Shaping a minibinder against a Cryobacterium HIT domain protein

Our target was a HIT domain-containing protein from Cryobacterium, possibly a single domain of the full protein. Its site consisted of a largely hydrophobic strand, a helix alongside it, and nearby loops carrying histidines and charged residues.

Target sequence: MCHRVVTTLVVPKQHVKYLWDLHPDMAACLGVGLQRVARRLEDRLQPDGLTLFQSNRSAGWQTVFHAHFHLVPRSESDELVPSWTKRDGDYED

Starting binder, 68 residues: MTKLERLFEAFRRNPTIPNMEKAAAEFLDQDPDESGAPLVVLTSEAKVLLIDRDGELVEVDFMDFETQ

The binder's first strand paired with the target's, making backbone hydrogen bonds to target Leu9 and Val11. Its second helix faced target Val64, His66 and His68, while its other strands met the target helix around Arg36. Every structure and outcome here came from prediction, with nothing measured at the bench. Each step made substitutions in the best design so far and was judged against it, and only improvements were kept.

We begin with Ala25 to Met, in the binder's second helix. When it was introduced, the predicted complex was tighter. Alanine had made no steady contact, whereas methionine reached target Val64 and His66, and binder Met20 also picked up target Thr8. The long, flexible side chain probably covered surface that a methyl group could not reach. Met25 was kept.

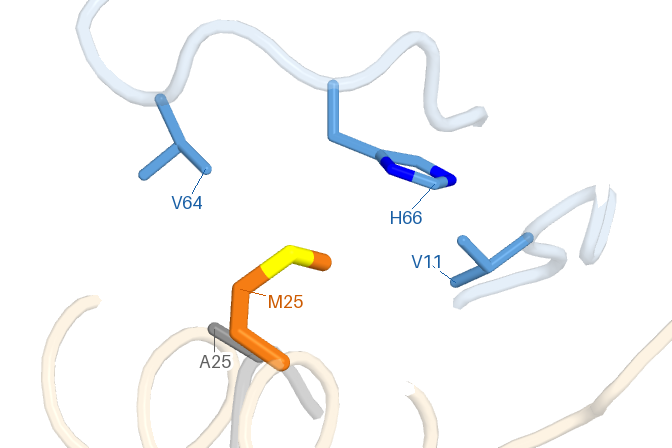
Ala25 to Met beside target Val11, Val64 and His66, with the old side chain gray, the new one orange and target residues blue. Here and below, any dashes link polar atoms that lie close in one sampled model; the text goes by what most predictions agree on, which may be fewer bonds.

The next step paired Ala24 to Leu with Leu28 to Gly, in the same helix. Predicted binding worsened sharply. Leu24 reached target Val11, Val64 and His68, but Gly28 gave up leucine's hold on Val11 and Lys13, and binder Met25 lost target His66. Glycine tends to destabilize helices, and the larger residue at 24 may have crowded its neighbors. Either could have been responsible.

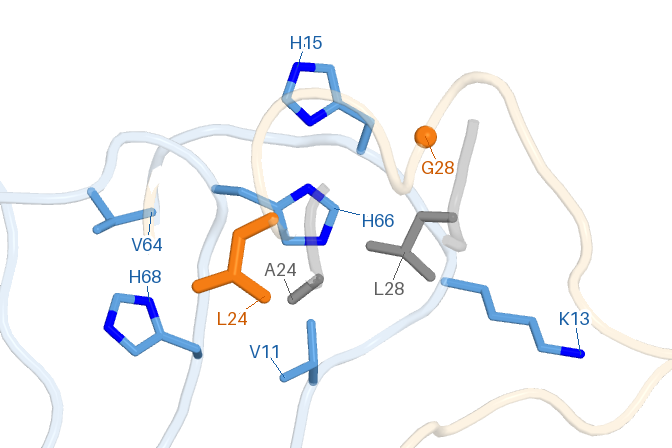
Ala24 to Leu and Leu28 to Gly near target Val11, Lys13 and His66, with the old binder overlaid on the new pose.

Then came Ile17 to Leu, also in that helix. What it did, basically, was leave predicted binding as it was. Isoleucine had rested against target Val5, and leucine leaned on His70 instead, apparently an even trade between side chains of the same size.

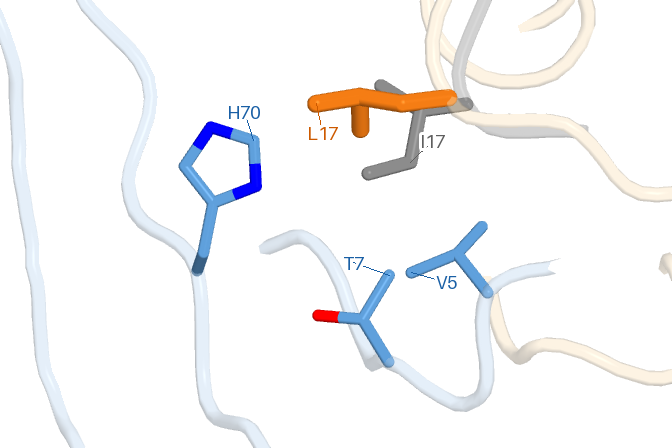
Ile17 to Leu among target Val5, Thr7 and His70.

With Ser44 to Asn, in the loop after the binder's first strand, the modelled complex was no different in strength. Both residues touched target Val6 and made a backbone hydrogen bond with Thr7. That bond used no side-chain atoms, and the new amide found no additional partner.

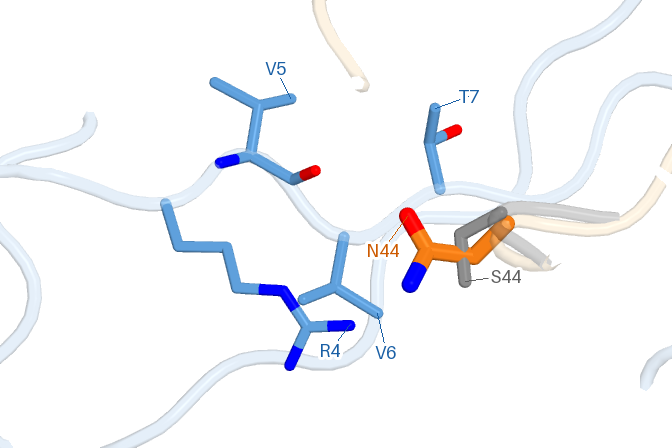
Ser44 to Asn beside target Val6 and Thr7.

The following step combined Ser35 to Asp, Leu39 to Asn, Ser44 to Ala and Gly55 to Tyr. Predicted binding fell steeply, and the pose shifted. Leu39, on the first strand, had nestled against target Pro12 and Leu30, but asparagine only skimmed that patch. Ala44 lost the backbone bond to target Thr7, Tyr55 added contact with Cys29 and Val32, and position 35 stayed clear of the target. A polar amide on a greasy surface was a plausible culprit, though it was not tested alone.

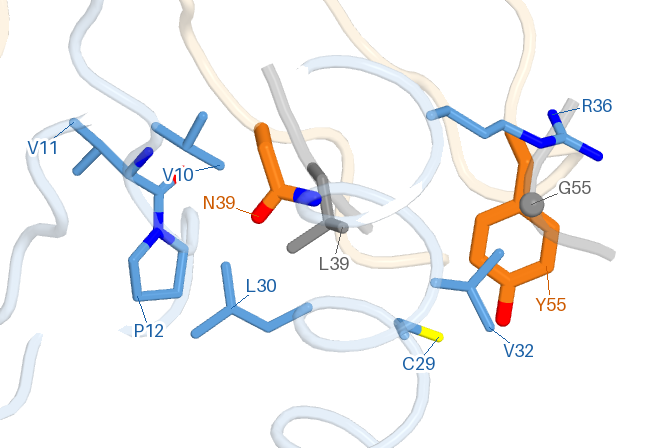
Leu39 to Asn and Gly55 to Tyr, with target Pro12, Cys29, Leu30, Val32 and Arg36.

Another step combined Ile17 to Leu, Leu39 to Phe, Ser44 to Pro and Glu56 to Asn. Together they boosted predicted binding. Phe39 retained target Pro12 and Leu30 and spread onto Val11, Met26 and Cys29. Pro44 gave up the backbone bond to Thr7 but lay along the target from Val5 to Thr8. On the binder's third strand, Asn56 replaced a salt bridge to target Arg36 with a hydrogen bond. Leu17 again met His70, a change that had been neutral alone. Broader hydrophobic coverage by the two rings was a reasonable explanation, although neither could claim the credit individually. All four substitutions were carried forward.

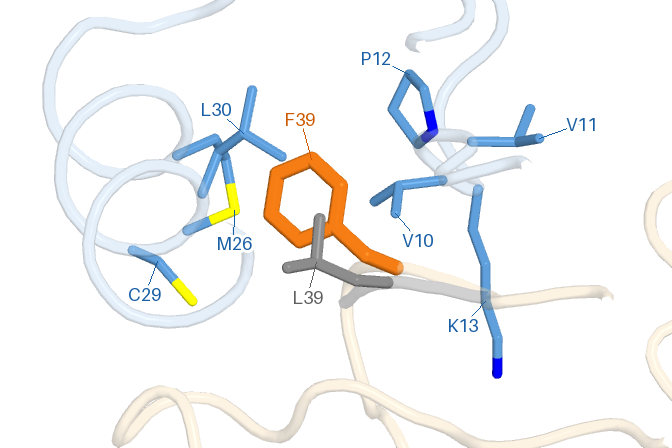
Leu39 to Phe among target Val11, Pro12, Met26, Cys29 and Leu30.

When Val40 to Ala, Val41 to Ile, Asn56 to Asp and Leu57 to Phe were introduced on the binder's strands, the complex was predicted to be about as tight as before. Ala40 kept its backbone bond to target Val11 but lost Lys13, Ile41 lost Val10, and Asp56 let go of Arg36 despite their opposite charges. Phe57 covered Arg36, Val37 and Arg40, just as leucine had. Meanwhile binder Glu21 regained a hydrogen bond to target His68, and Phe39 traded several partners for Gly33. The contacts did not clearly explain why so much rearrangement mattered so little.

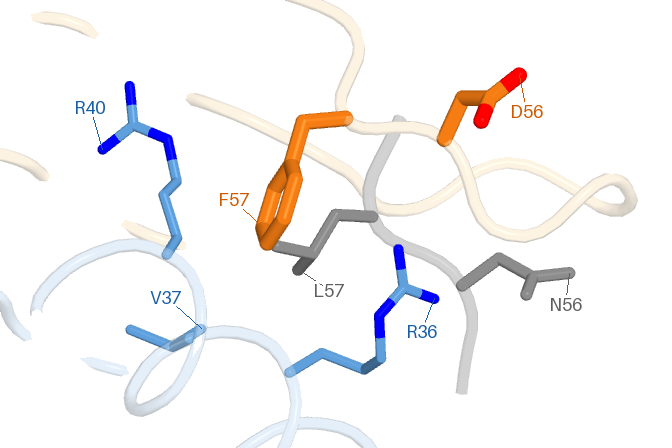
Asn56 to Asp and Leu57 to Phe near target Arg36, Val37 and Arg40.

Next were Leu28 to Ala, in the second helix, and Pro32 to Ala, in the following loop. Predicted binding improved. Ala28 still touched target Val11 and Lys13, though no longer His66, and position 32 had no steady contact before or after. The gains appeared nearby, where binder Met25 reached target Val11 and His68, and binder Asp29 hydrogen-bonded to target His15. The smaller side chain may have let the helix settle, or removing proline may have relaxed the loop. Both alanines were kept.

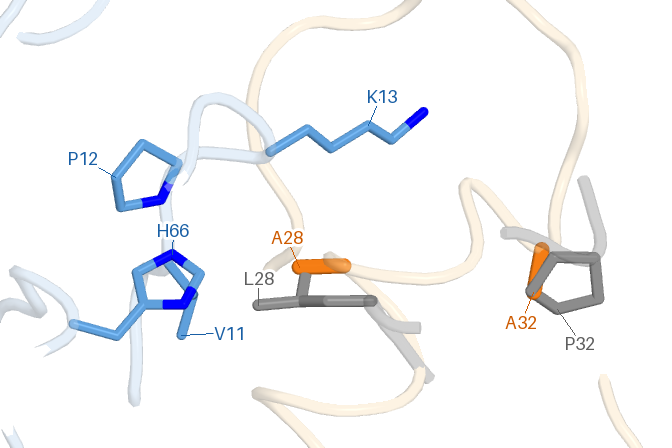
Leu28 to Ala and Pro32 to Ala, with target Val11, Pro12, Lys13 and His66.

What Phe11 to Ile and Leu42 to Glu did was greatly reduce predicted binding, to the point that the binder could not be placed reliably. Phe11, in the first helix, had touched target Val5, and Leu42 had made a backbone bond with target Leu9. Putting a charge into that hydrophobic strand pairing could have been costly, as could losing the aromatic ring, but there were no trustworthy new contacts to distinguish them.

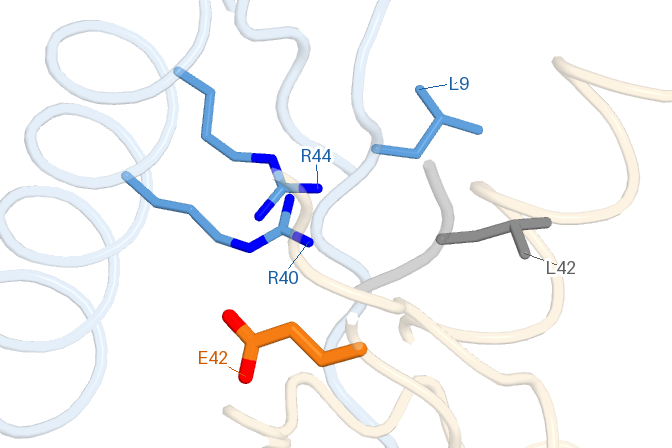
Leu42 to Glu near target Leu9, Arg40 and Arg44, with the variant overlaid on the earlier design's pose.

When Ile51 to Leu was made in the second strand, the computed affinity hardly moved. Both side chains lay against target Gly33, which left room for either shape. Elsewhere, binder Glu59 gained a salt bridge to target Arg40 while binder Asn56 lost its bond to Arg36, among other small exchanges.

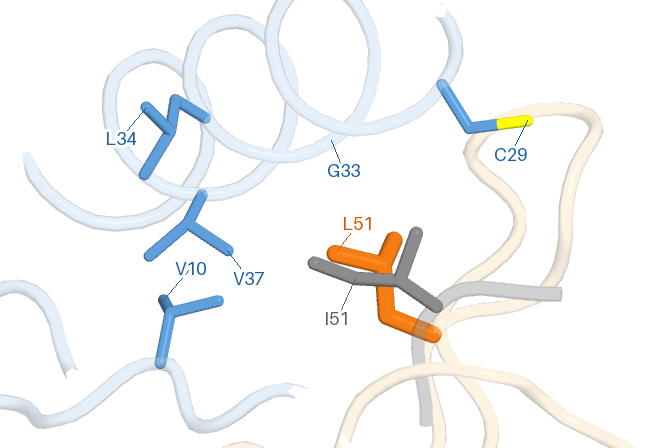
Ile51 to Leu near target Cys29, Gly33 and Val37.

With Pro15 to Asp, in the loop between the binder's helices, predicted binding became far worse. Proline had sat against target Arg4 and made a backbone hydrogen bond with Val5. Aspartate held neither, even with a positive arginine nearby. Binder Phe11 and Met20 also lost target Val5, and Met20 lost Leu9. Since this substitution came alone, it suggested that the rigid proline organized that whole corner of the interface.

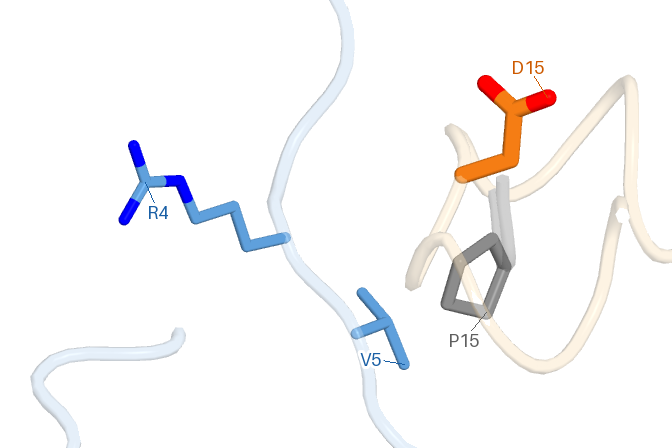
Pro15 to Asp beside target Arg4 and Val5.

Ala24 to Val and Asp61 to Ser, taken together, left predicted binding essentially unchanged. Valine made firmer contact with target Val11, which alanine had only brushed, and position 61 had no steady contact in either form. A little extra bulk at 24 thus seemed tolerable, without evident reward.

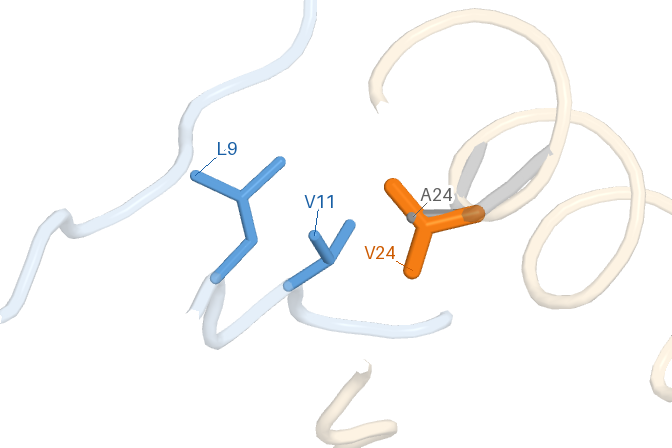
Ala24 to Val near target Leu9 and Val11.

When Phe11 to Met and Gly55 to Asp were introduced, the modelled complex was much weaker. Met11 failed to hold target Val5, and binder Met20 lost target Thr7. Asp55 kept the backbone bond to target Arg36 and added contact with Val32, but neighboring Asn56 lost its bond to Arg36. The missing ring may have loosened the helices, or the third strand may have needed glycine's backbone freedom.

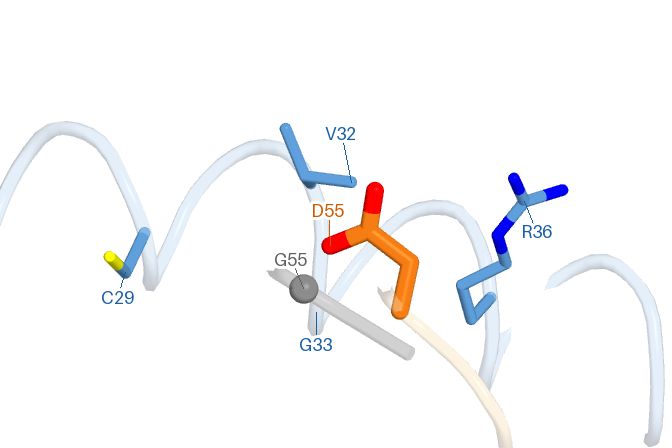
Gly55 to Asp near target Cys29, Val32, Gly33 and Arg36.

With Ala28 to Ser and Asp31 to Ser, predicted binding held. Ser28 exchanged alanine's contacts with target Val11 and Lys13 for a hydrogen bond to the backbone of Pro12. Ser31, in the loop, still touched Lys13 but lost the salt bridge. That charge pair seemed dispensable here, perhaps because binder Asp33 also paired with the lysine.

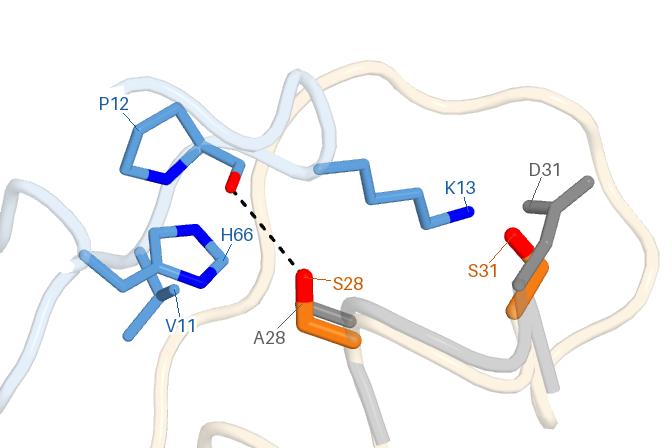
Ala28 to Ser and Asp31 to Ser near target Val11, Pro12 and Lys13.

What Phe11 to Val and Ala28 to Glu did was cut predicted binding severely. Val11 of the binder made no steady contact, and binder Pro15 and Met20 lost their links to target Val5. Glu28 left target Val11 and Lys13 for His15, and binder Asp29 lost its bond to that histidine. Every variant lacking Phe11 had fared badly, which pointed to a role for the ring, although each carried a second substitution.

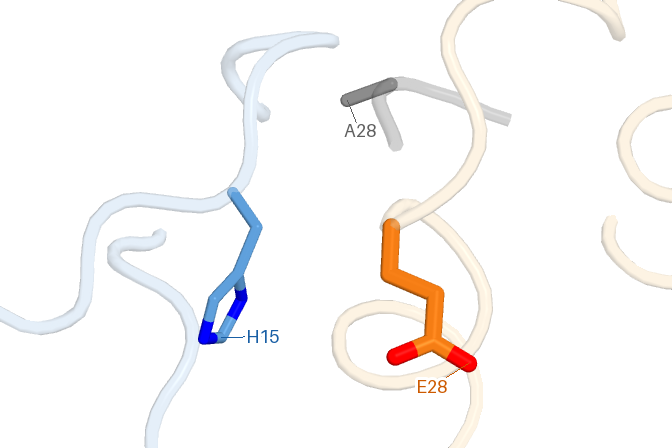
Ala28 to Glu beside target His15, with the old binder overlaid on the new pose.

When Glu21 to Asp and Val40 to Ile were introduced, the predicted complex was far weaker. Locally, little looked amiss. Asp21 touched target Val64 and hydrogen-bonded to His68, both of which glutamate had only grazed, and Ile40 preserved valine's contacts. However, binder Pro15 lost target Arg4 and Val5, and Met20 lost Val5 too. The shorter acid may have tugged the helix out of position, though the bulkier isoleucine could also have contributed.

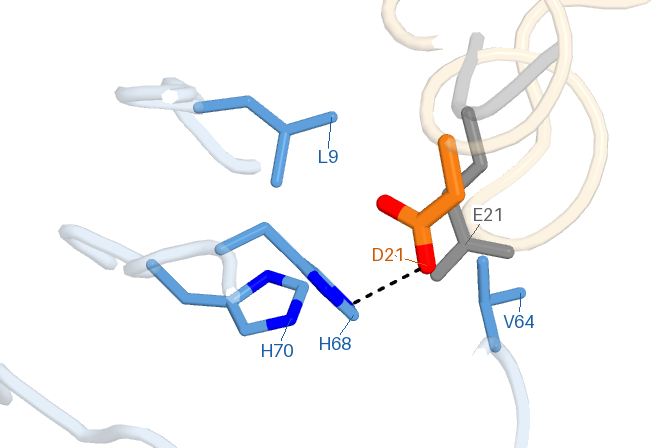
Glu21 to Asp among target Leu9, Val64, His68 and His70.

The best design overall was therefore the one from the eighth step, carrying Leu17, Met25, Ala28, Ala32, Phe39, Pro44 and Asn56. It was predicted to bind far better than the starting design, with a confidently modelled interface.

Final binder: MTKLERLFEAFRRNPTLPNMEKAAMEFADQDADESGAPFVVLTPEAKVLLIDRDGNLVEVDFMDFETQ

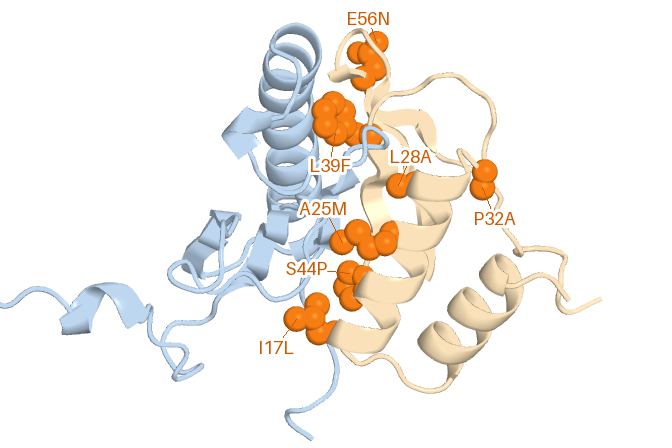
The final complex, with the target pale blue, the binder pale orange and side chains that differ from the start as orange spheres.

So what did this target want? The predictions favored a binder strand paired through positions 38, 40 and 42 with target Lys13, Val11 and Leu9, with hydrophobic side chains around it. The preferred design placed an aromatic ring at binder position 39 against target Pro12, Met26 and Leu30, and a long nonpolar residue at 25 over Val64, His66 and His68. It kept a small residue at 28, and gathered Phe11, Pro15, Met20 and Pro44 around target Val5. Positions 17, 51 and 57 accepted similar hydrophobic residues, and individual polar contacts with target Lys13 or Arg36 seemed negotiable.

The clearest thing to avoid was replacing Pro15 with aspartate. With less certainty, because they came in combinations, the predictions also disfavored losing Phe11, putting polar or charged residues at 39 or 42, placing glycine or glutamate at 28, enlarging Gly55, and shortening Glu21. New local contacts counted for little when the binder lost its grip around target Val5.